The target is a DUF2141 domain-containing protein from Capnocytophaga, possibly just one domain of it, and the binder is a 119-residue nanobody.

Target sequence: MTSSVIYSRLNVKMKSGDTAFSEDISLEKGTCVGVVFIPFKKQEPEFAVDIEIRLPQGGVLLNPTDYRDYTHKGGGFFNGMKQVNFPTNNNRFFISVNSENQLVNDFNGQLIFAIKREEE

Starting nanobody: QVQLQESGGGLVQAGGSLRLSCAASGFTDDFLNAGWYRQAPGKEREFVAWILYYGRTNYADSVKGRFTISRDNAKNTVYLQMNSLKPEDTAVYYCARDEPERYRAYLYWGQGTQVTVSS

Predicted structure:
């Protein structure tokens, strides 16, 4: 049986004037091998809007970096994702988005995780 | 409910220094982002400084190098050290903190403290 990659999605929705967003996502058992943020509209904030991924135990899995570290790099959907490598273990992961200032415009998009499932 | 209390404002001559404090009281379990905005008479409230819960800071261009934001988590207090003050820094300074509402946070404001810089 061939291993498959599945995608899990989390919508990030922040309104003008907001400074933070947080939500959790359950990731199917396997290995997360890619993460990408797809803005629904072109985003042009003149300051950082950081994305942070935290472990279920409260530790930081991916340190906060600007959302542009997560934007798609081209070359096919998976190959353009931010390359990562961590076990999911059917855990819930905490996602935080923190802006360095009040947003001037809505900040909306989809955070997508590529998960290589374990063979049965 | 969290209450915000600013202090440290006042009258100072140009070139002088002030330190503003913003203490949060009431029940709070979370470490949240915080900062300072200011409003001069007849003008819109403008950004001054922001500190994220993991320590990153951001400053308005007009205050970079002169103002420093910091926090003391044990006292649940955020500070703004203002050096080399200019008459154009005269304003009411408002503390702001994130106020979570489900998945988003919006700003919760203090009552403000007056800073007046005389020439």
């Amino acid at each position: 049986m061939t291993s498959s990659v599945i995608y899990s999605r989390l919508n990030v929705k922040m309104k003008s004037g907001d400074t933070a967003f947080s939500e959790d996502i359950s990731l199917e058992k396997g290995t997360c091998v890619g993460v990408v943020f797809i803005p629904f509209k072109k985003q042009e904030p003149e300051f950082a809007v950081d994305i942070e991924i935290r472990l279920p135990q409260g530790g930081v899995l991916l340190n906060p970096t600007d959302y542009r570290d997560y934007t798609h790099k081209g070359g096919g959907f998976f190959n353009g994702m931010k390359q990562v490598n961590f076990p999911t273990n059917n855990n819930r992961f905490f996602i935080s988005v923190n802006s360095e200032n009040q947003l001037v415009n809505d900040f909306n998009g989809q955070l997508i995780f590529a998960i290589k499932r374990e063979e049965e | 409910q969290v209450q915000l209390q600013e202090s440290g404002g006042g009258l100072v001559q140009a070139g002088g220094s002030l330190r503003l404090s913003c203490a949060a009281s009431g029940f709070t379990d979370d470490f949240l982002n915080a900062g300072w905005y200011r409003q001069a008479p007849g003008k819109e409230r403008e950004f001054v400084a922001w500190i994220l819960y993991y320590g990153r800071t951001n400053y308005a261009d007009s205050v970079k190098g002169r103002f420093t934001i910091s926090r003391d988590n044990a006292k649940n207090t955020v500070y703004l050290q203002m050096n080399s003050l200019k008459p154009e820094d005269t304003a009411v300074y408002y503390c702001a903190r994130d106020e979570p509402e489900r998945y988003r946070a919006y700003l919760y404001w203090g009552q403000g403290t007056q800073v007046t810089v005389s020439s």

The site spans several target strands, including A20 to D24, D50, E52 and N98, and neighboring loops carrying D18, T19 and E100 to Q102. All structures here are computed, so every effect on binding is a prediction rather than a measurement.

Each candidate mutates the working design, meaning the best nanobody so far. Numbering runs sequentially along each chain, with no antibody scheme.

Q: Binder Y54, in CDR2, hydrogen bonds to target D50 and rests against P64 and N98. A105, in CDR3, pairs its backbone with target T19 and A20. Is Y54W/A105L expected to increase affinity?

A: No; a large decrease is expected. The nanobody has no reliable placement on the target. Either larger side chain might crowd the interface, but their effects can't be separated.

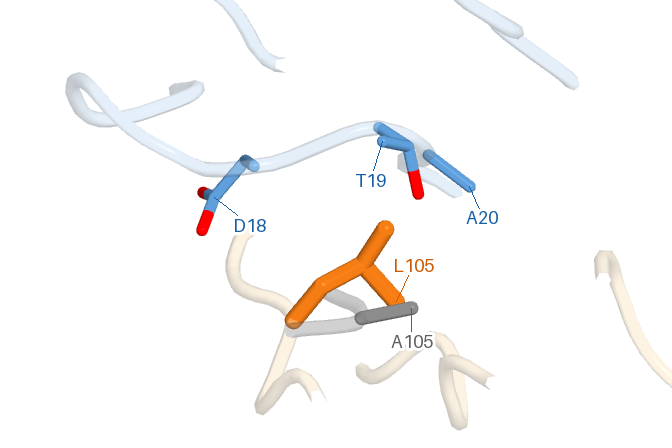
A105L beside target D18, T19 and A20, with the old side chain gray, the new one orange and target residues blue. In every panel, a dashed line is a polar contact in that particular model; the description keeps to bonds found in a majority of the models.

Q: Binder L107, in CDR3, lies against target T19 and Q102. Up, down, or flat: predicted binding after L107K?

A: Down, sharply, with no convincing bound structure. Lysine probably puts a charge where a nonpolar side chain fits between the proteins, and shielding a charge from water is costly.

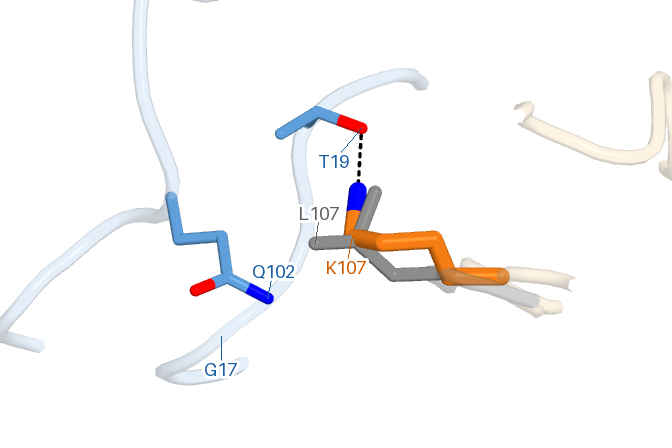
L107K near target G17, T19 and Q102.

Q: In CDR2, W50 touches target T19 and E100 and hydrogen bonds to the S99 backbone, while binder N58 bonds to the target's E100 backbone. Say we engineer in W50N/N58H. Gain, loss, or no real change in binding?

A: A large predicted loss, leaving the binding position uncertain. Asparagine can't cover the surface a tryptophan ring does, and histidine may miss the backbone bond. Either could be responsible.

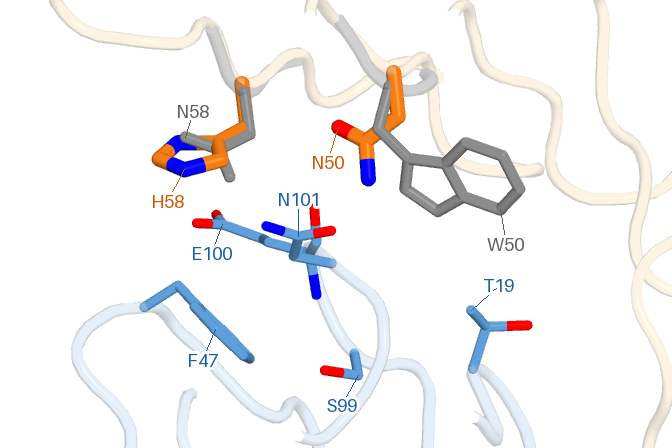
W50N/N58H laid onto the earlier pose, with target T19, S99, E100 and N101.

Q: Binder E101, in CDR3, has no lasting contact with the target. If E101R were the only difference from the working design, would binding remain the same?

A: No, it is predicted to increase, and E101R is carried forward. R101 makes a backbone hydrogen bond with target S22, and framework Y37 gains a bond to the target's Q102 backbone. Reversing the charge plausibly suits a surface with acidic residues such as E23 and E52.

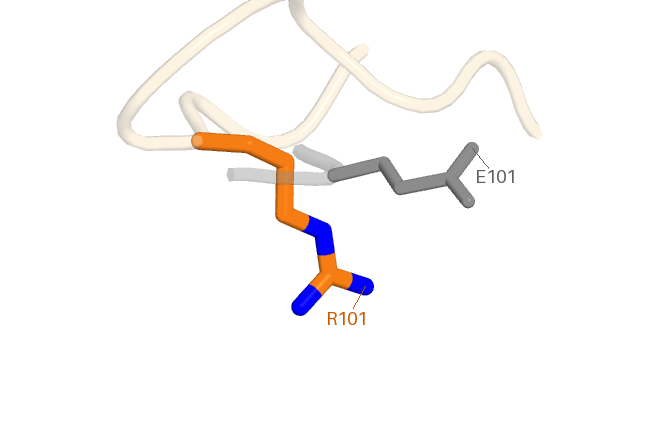
E101R, with the old binder laid onto the new pose.

Q: R56, in CDR2, forms salt bridges with target D50 and E100. R104, in CDR3, forms one with target D18 and touches K15. What's the predicted effect of R56P/R104K on binding?

A: Positive, so both join the working design. P56 only grazes target E100, and K104 holds no steady contact. Elsewhere, binder L52 meets target E100, binder P100 gains a backbone hydrogen bond with target S96, and binder R101 reaches target R54, though A105 loses its bond to target A20. These contacts don't readily explain a gain despite the lost salt bridges; perhaps proline stiffens CDR2 in a useful shape.

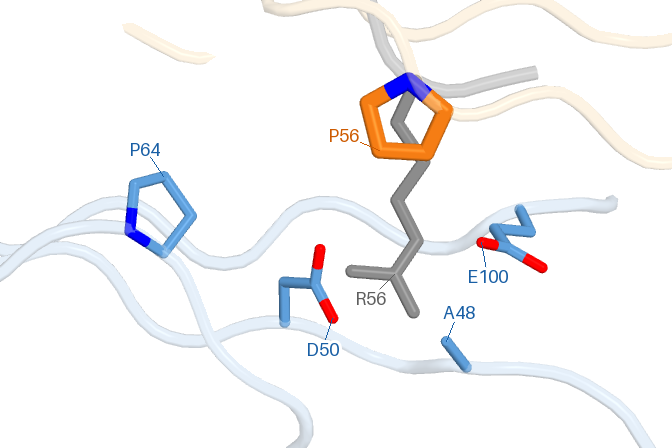
R56P near target D50, P64 and E100.

Q: Besides its bond with target S96, CDR3's P100 leans on target N98. Is P100S expected to increase affinity?

A: No; a steep decrease is expected. Serine merely brushes target A20, S22 and N98. Binder L52 loses target E100, and binder R101 loses a salt bridge with target E52. A small polar residue may leave this loop too loose.

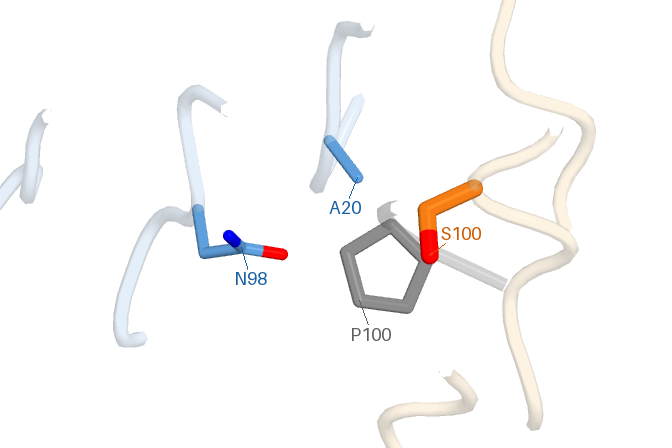
P100S beside target A20 and N98.

Q: Binder P100 contacts target S96 and N98, and binder L107 contacts target T19 and Q102. Up, down, or flat: predicted binding after P100Y/L107P?

A: Down. Y100 lies along target A20 to S22, and P107 keeps leucine's partners. Binder Y103 and K104 gain bonds to target S22 and D18, but binder R101 lets go of target E52 and R54. CDR3 seems to rearrange at a net cost that can't be assigned to either mutation.

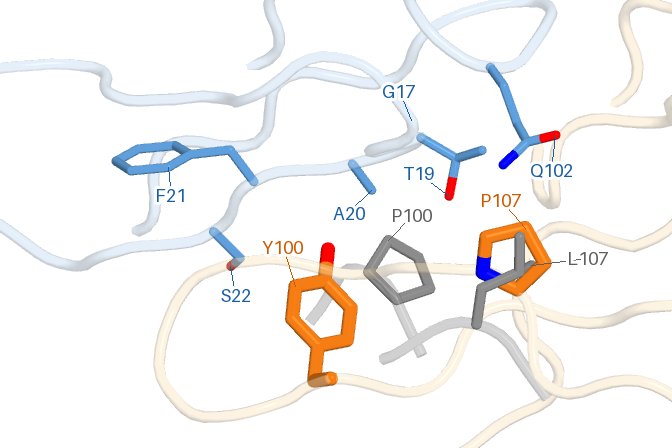
P100Y/L107P with target T19 to S22 and Q102, the old binder laid onto the new pose.

Q: L52, in CDR2, rests against target E100. Say we engineer in L52N. Gain, loss, or no real change in binding?

A: A heavy loss is predicted, and no dependable complex emerges. Asparagine is similar in size but polar, which suggests leucine's greasy surface matters, either against the target or within CDR2.

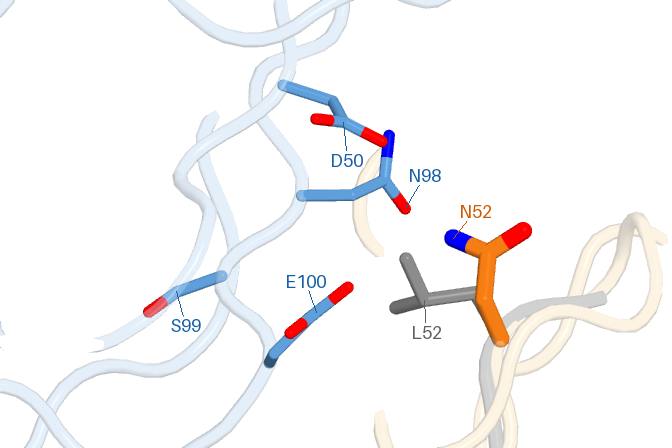
L52N laid onto the earlier pose, near target D50, N98, S99 and E100.

Q: In CDR3, D98 hydrogen bonds to target T19, while L107 touches target T19 and Q102. If D98N/L107V were the only difference, would binding remain the same?

A: No, it is predicted to fall greatly, with no trustworthy bound arrangement. Both changes are conservative, but removing a charge and shortening a side chain together may undermine the hold on target T19.

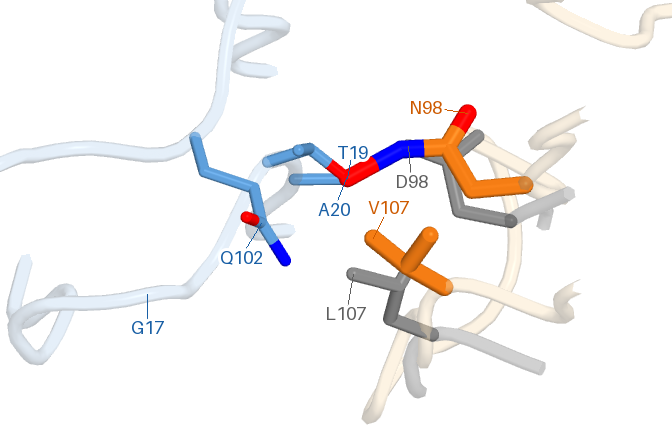
D98N/L107V around target G17, T19, A20 and Q102.

Q: Binder W50 covers target T19 and E100, and binder Y54 contacts target D50, P64 and N98. What's the predicted effect of W50Y/Y54H on binding?

A: Negative, strongly so. The nanobody can't be placed with confidence. Both replacements are still aromatic, so ring size or hydrogen bond geometry probably matters in at least one position.

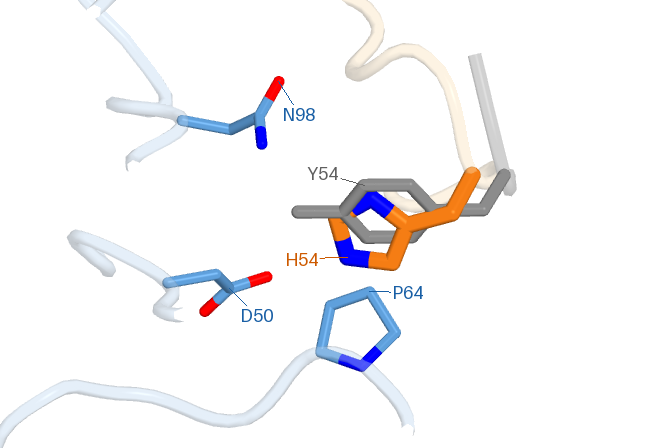
Y54H laid onto the earlier pose, with target D50, P64 and N98.

Q: Binder A105 now simply sits against target A20. Is A105I expected to increase affinity?

A: No; essentially no change is expected, and alanine stays. Isoleucine extends the contact to target F21 and S22, but binder P100 and R101 lose their bonds to target S96 and E52. The gains and losses may cancel.

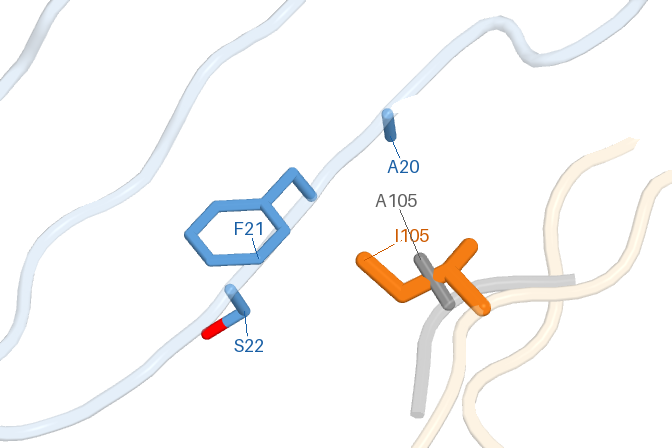
A105I against target A20, F21 and S22.

Q: In CDR3, Y103 touches target E23, while K104 has no consistent partner. Up, down, or flat: predicted binding after Y103G/K104R?

A: Up, and this becomes the working design. G103 pairs backbone to backbone with target S22, and the restored R104 again touches target K15 and forms a salt bridge with D18. Binder R102 gains a salt bridge with target E23, and Y53 a hydrogen bond to target R54, although the bonds from binder P100 and R101 to target S96 and E52 go. Glycine may let the loop settle along the strand, but arginine could equally supply the gain.

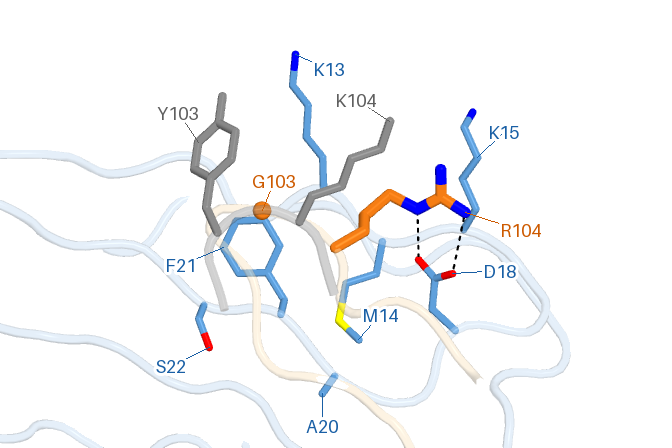
Y103G/K104R with target K15, D18 and S22, the old binder laid onto the new pose.

Q: Binder D98 bonds to target T19, and A105 again pairs backbones with target A20. Say we engineer in D98S/A105Y. Gain, loss, or no real change in binding?

A: A large predicted loss, without a credible docked structure. Serine may fall short of target T19, or tyrosine may be too bulky beside the strand.

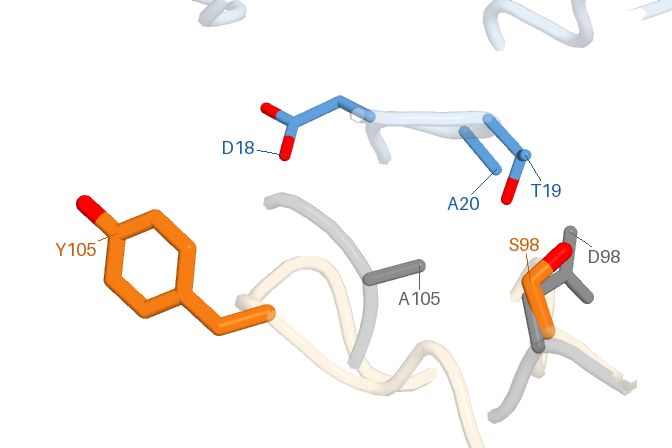
D98S/A105Y laid onto the earlier pose, near target D18, T19 and A20.

Q: Binder L107 still nestles against target T19 and Q102. If L107N were the only difference, would binding remain the same?

A: No, modelled binding drops sharply. Asparagine hardly reaches either partner, and framework Y37 loses its bond to the target's Q102 backbone, though binder R101 regains one with target S22. As with lysine, the likely problem is lost nonpolar packing.

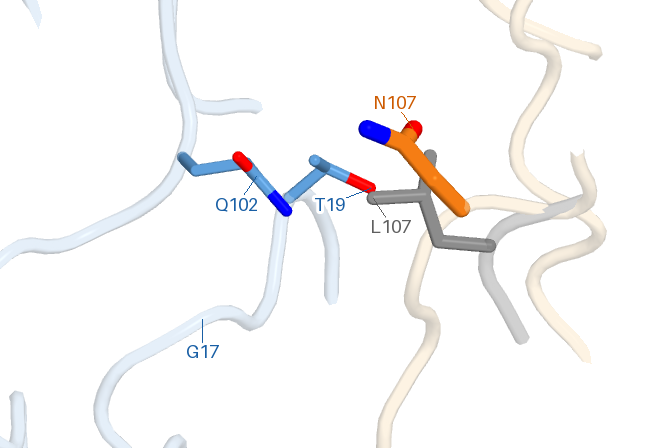
L107N beside target G17, T19 and Q102.

Q: In this working design, binder P100 no longer keeps a steady target contact. What's the predicted effect of P100L on binding?

A: Neutral, so proline stays. Leucine skims target A20, S22 and N98; binder R101 gains a backbone bond with target S22, while Y53 loses its bond to target R54. The contrast with serine could reflect leucine's nonpolar character or the since-altered loop.

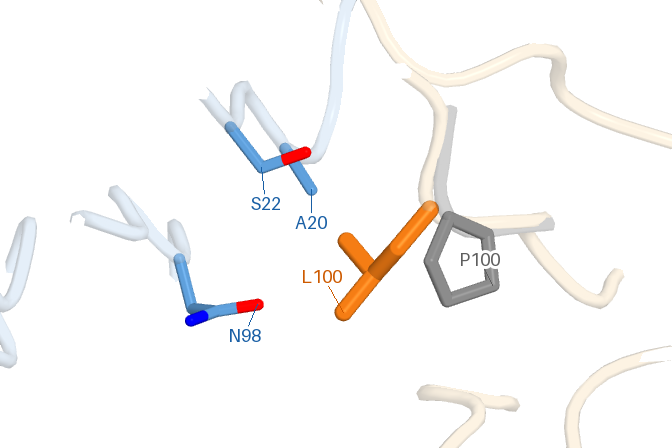
P100L near target A20, S22 and N98.

Q: Y53, in CDR2, hydrogen bonds to target E52 and R54, and binder R101 lightly touches target S22. Is Y53K/R101H expected to increase affinity?

A: No; a decrease is expected. K53 forms a salt bridge with target E52 but sits near the positive R54, and H101 makes a backbone bond with target S22. Tyrosine's neutral hydroxyl may suit that mixed-charge pair better, though losing arginine could also contribute.

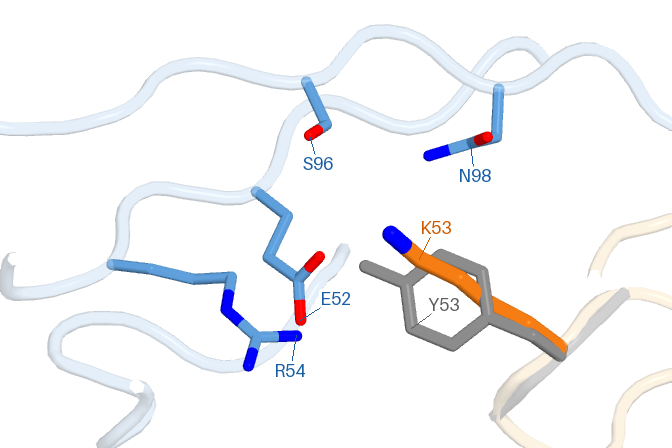
Y53K among target E52, R54, S96 and N98.

Q: Binder P56 just grazes target E100, while A105 touches and hydrogen bonds to target A20. Up, down, or flat: predicted binding after P56H/A105I?

A: Down, by a lot, with no reliable placement. A105I alone is about neutral in an earlier working design, which casts suspicion on P56H, but CDR3 has since changed and may now leave isoleucine less room.

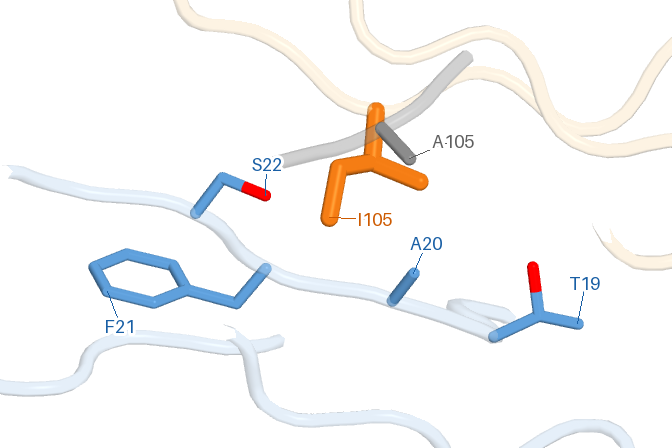
A105I laid onto the earlier pose, with target T19 to S22.

The best design overall is the Y103G/K104R candidate, predicted to bind far better than the start. Its net mutations are R56P/E101R/Y103G, since position 104 returns to arginine.

Final nanobody: QVQLQESGGGLVQAGGSLRLSCAASGFTDDFLNAGWYRQAPGKEREFVAWILYYGPTNYADSVKGRFTISRDNAKNTVYLQMNSLKPEDTAVYYCARDEPRRGRAYLYWGQGTQVTVSS

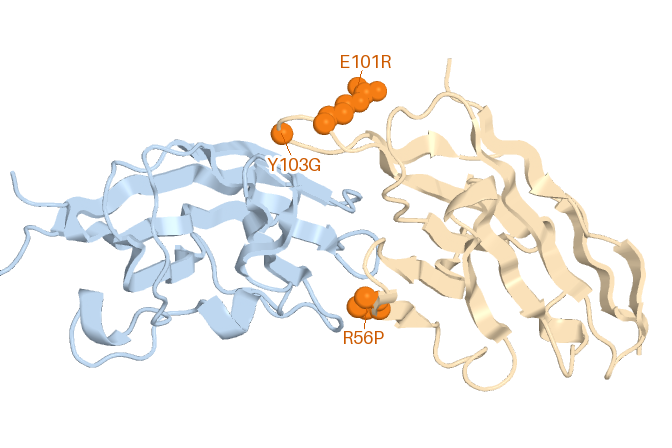
The final complex, with the target pale blue, the binder pale orange and side chains that differ from the start as orange spheres.

So what does this target want? In CDR2, the predictions favor large aromatics that also hydrogen bond: W50 against target T19, S99 and E100, Y53 at target E52 and R54, and Y54 at target D50. The evidence for these comes from paired mutations, as it does for keeping the polar N58 and D98 and choosing proline at 56. Single mutations make a firmer case for nonpolar leucines at binder 52 and 107. Framework Y37, F47 and W109, never varied, cover target N101 and Q102.

In CDR3, the predictions favor small G103 and A105 pairing backbones with target S22 and A20, arginine over glutamate at 101, and arginines at 102 and 104 facing target E23, D24 and D18. They argue against asparagine at binder 52, polar or charged side chains at 107, serine at 100, and combinations that disturb the CDR2 aromatics or the hold on target T19.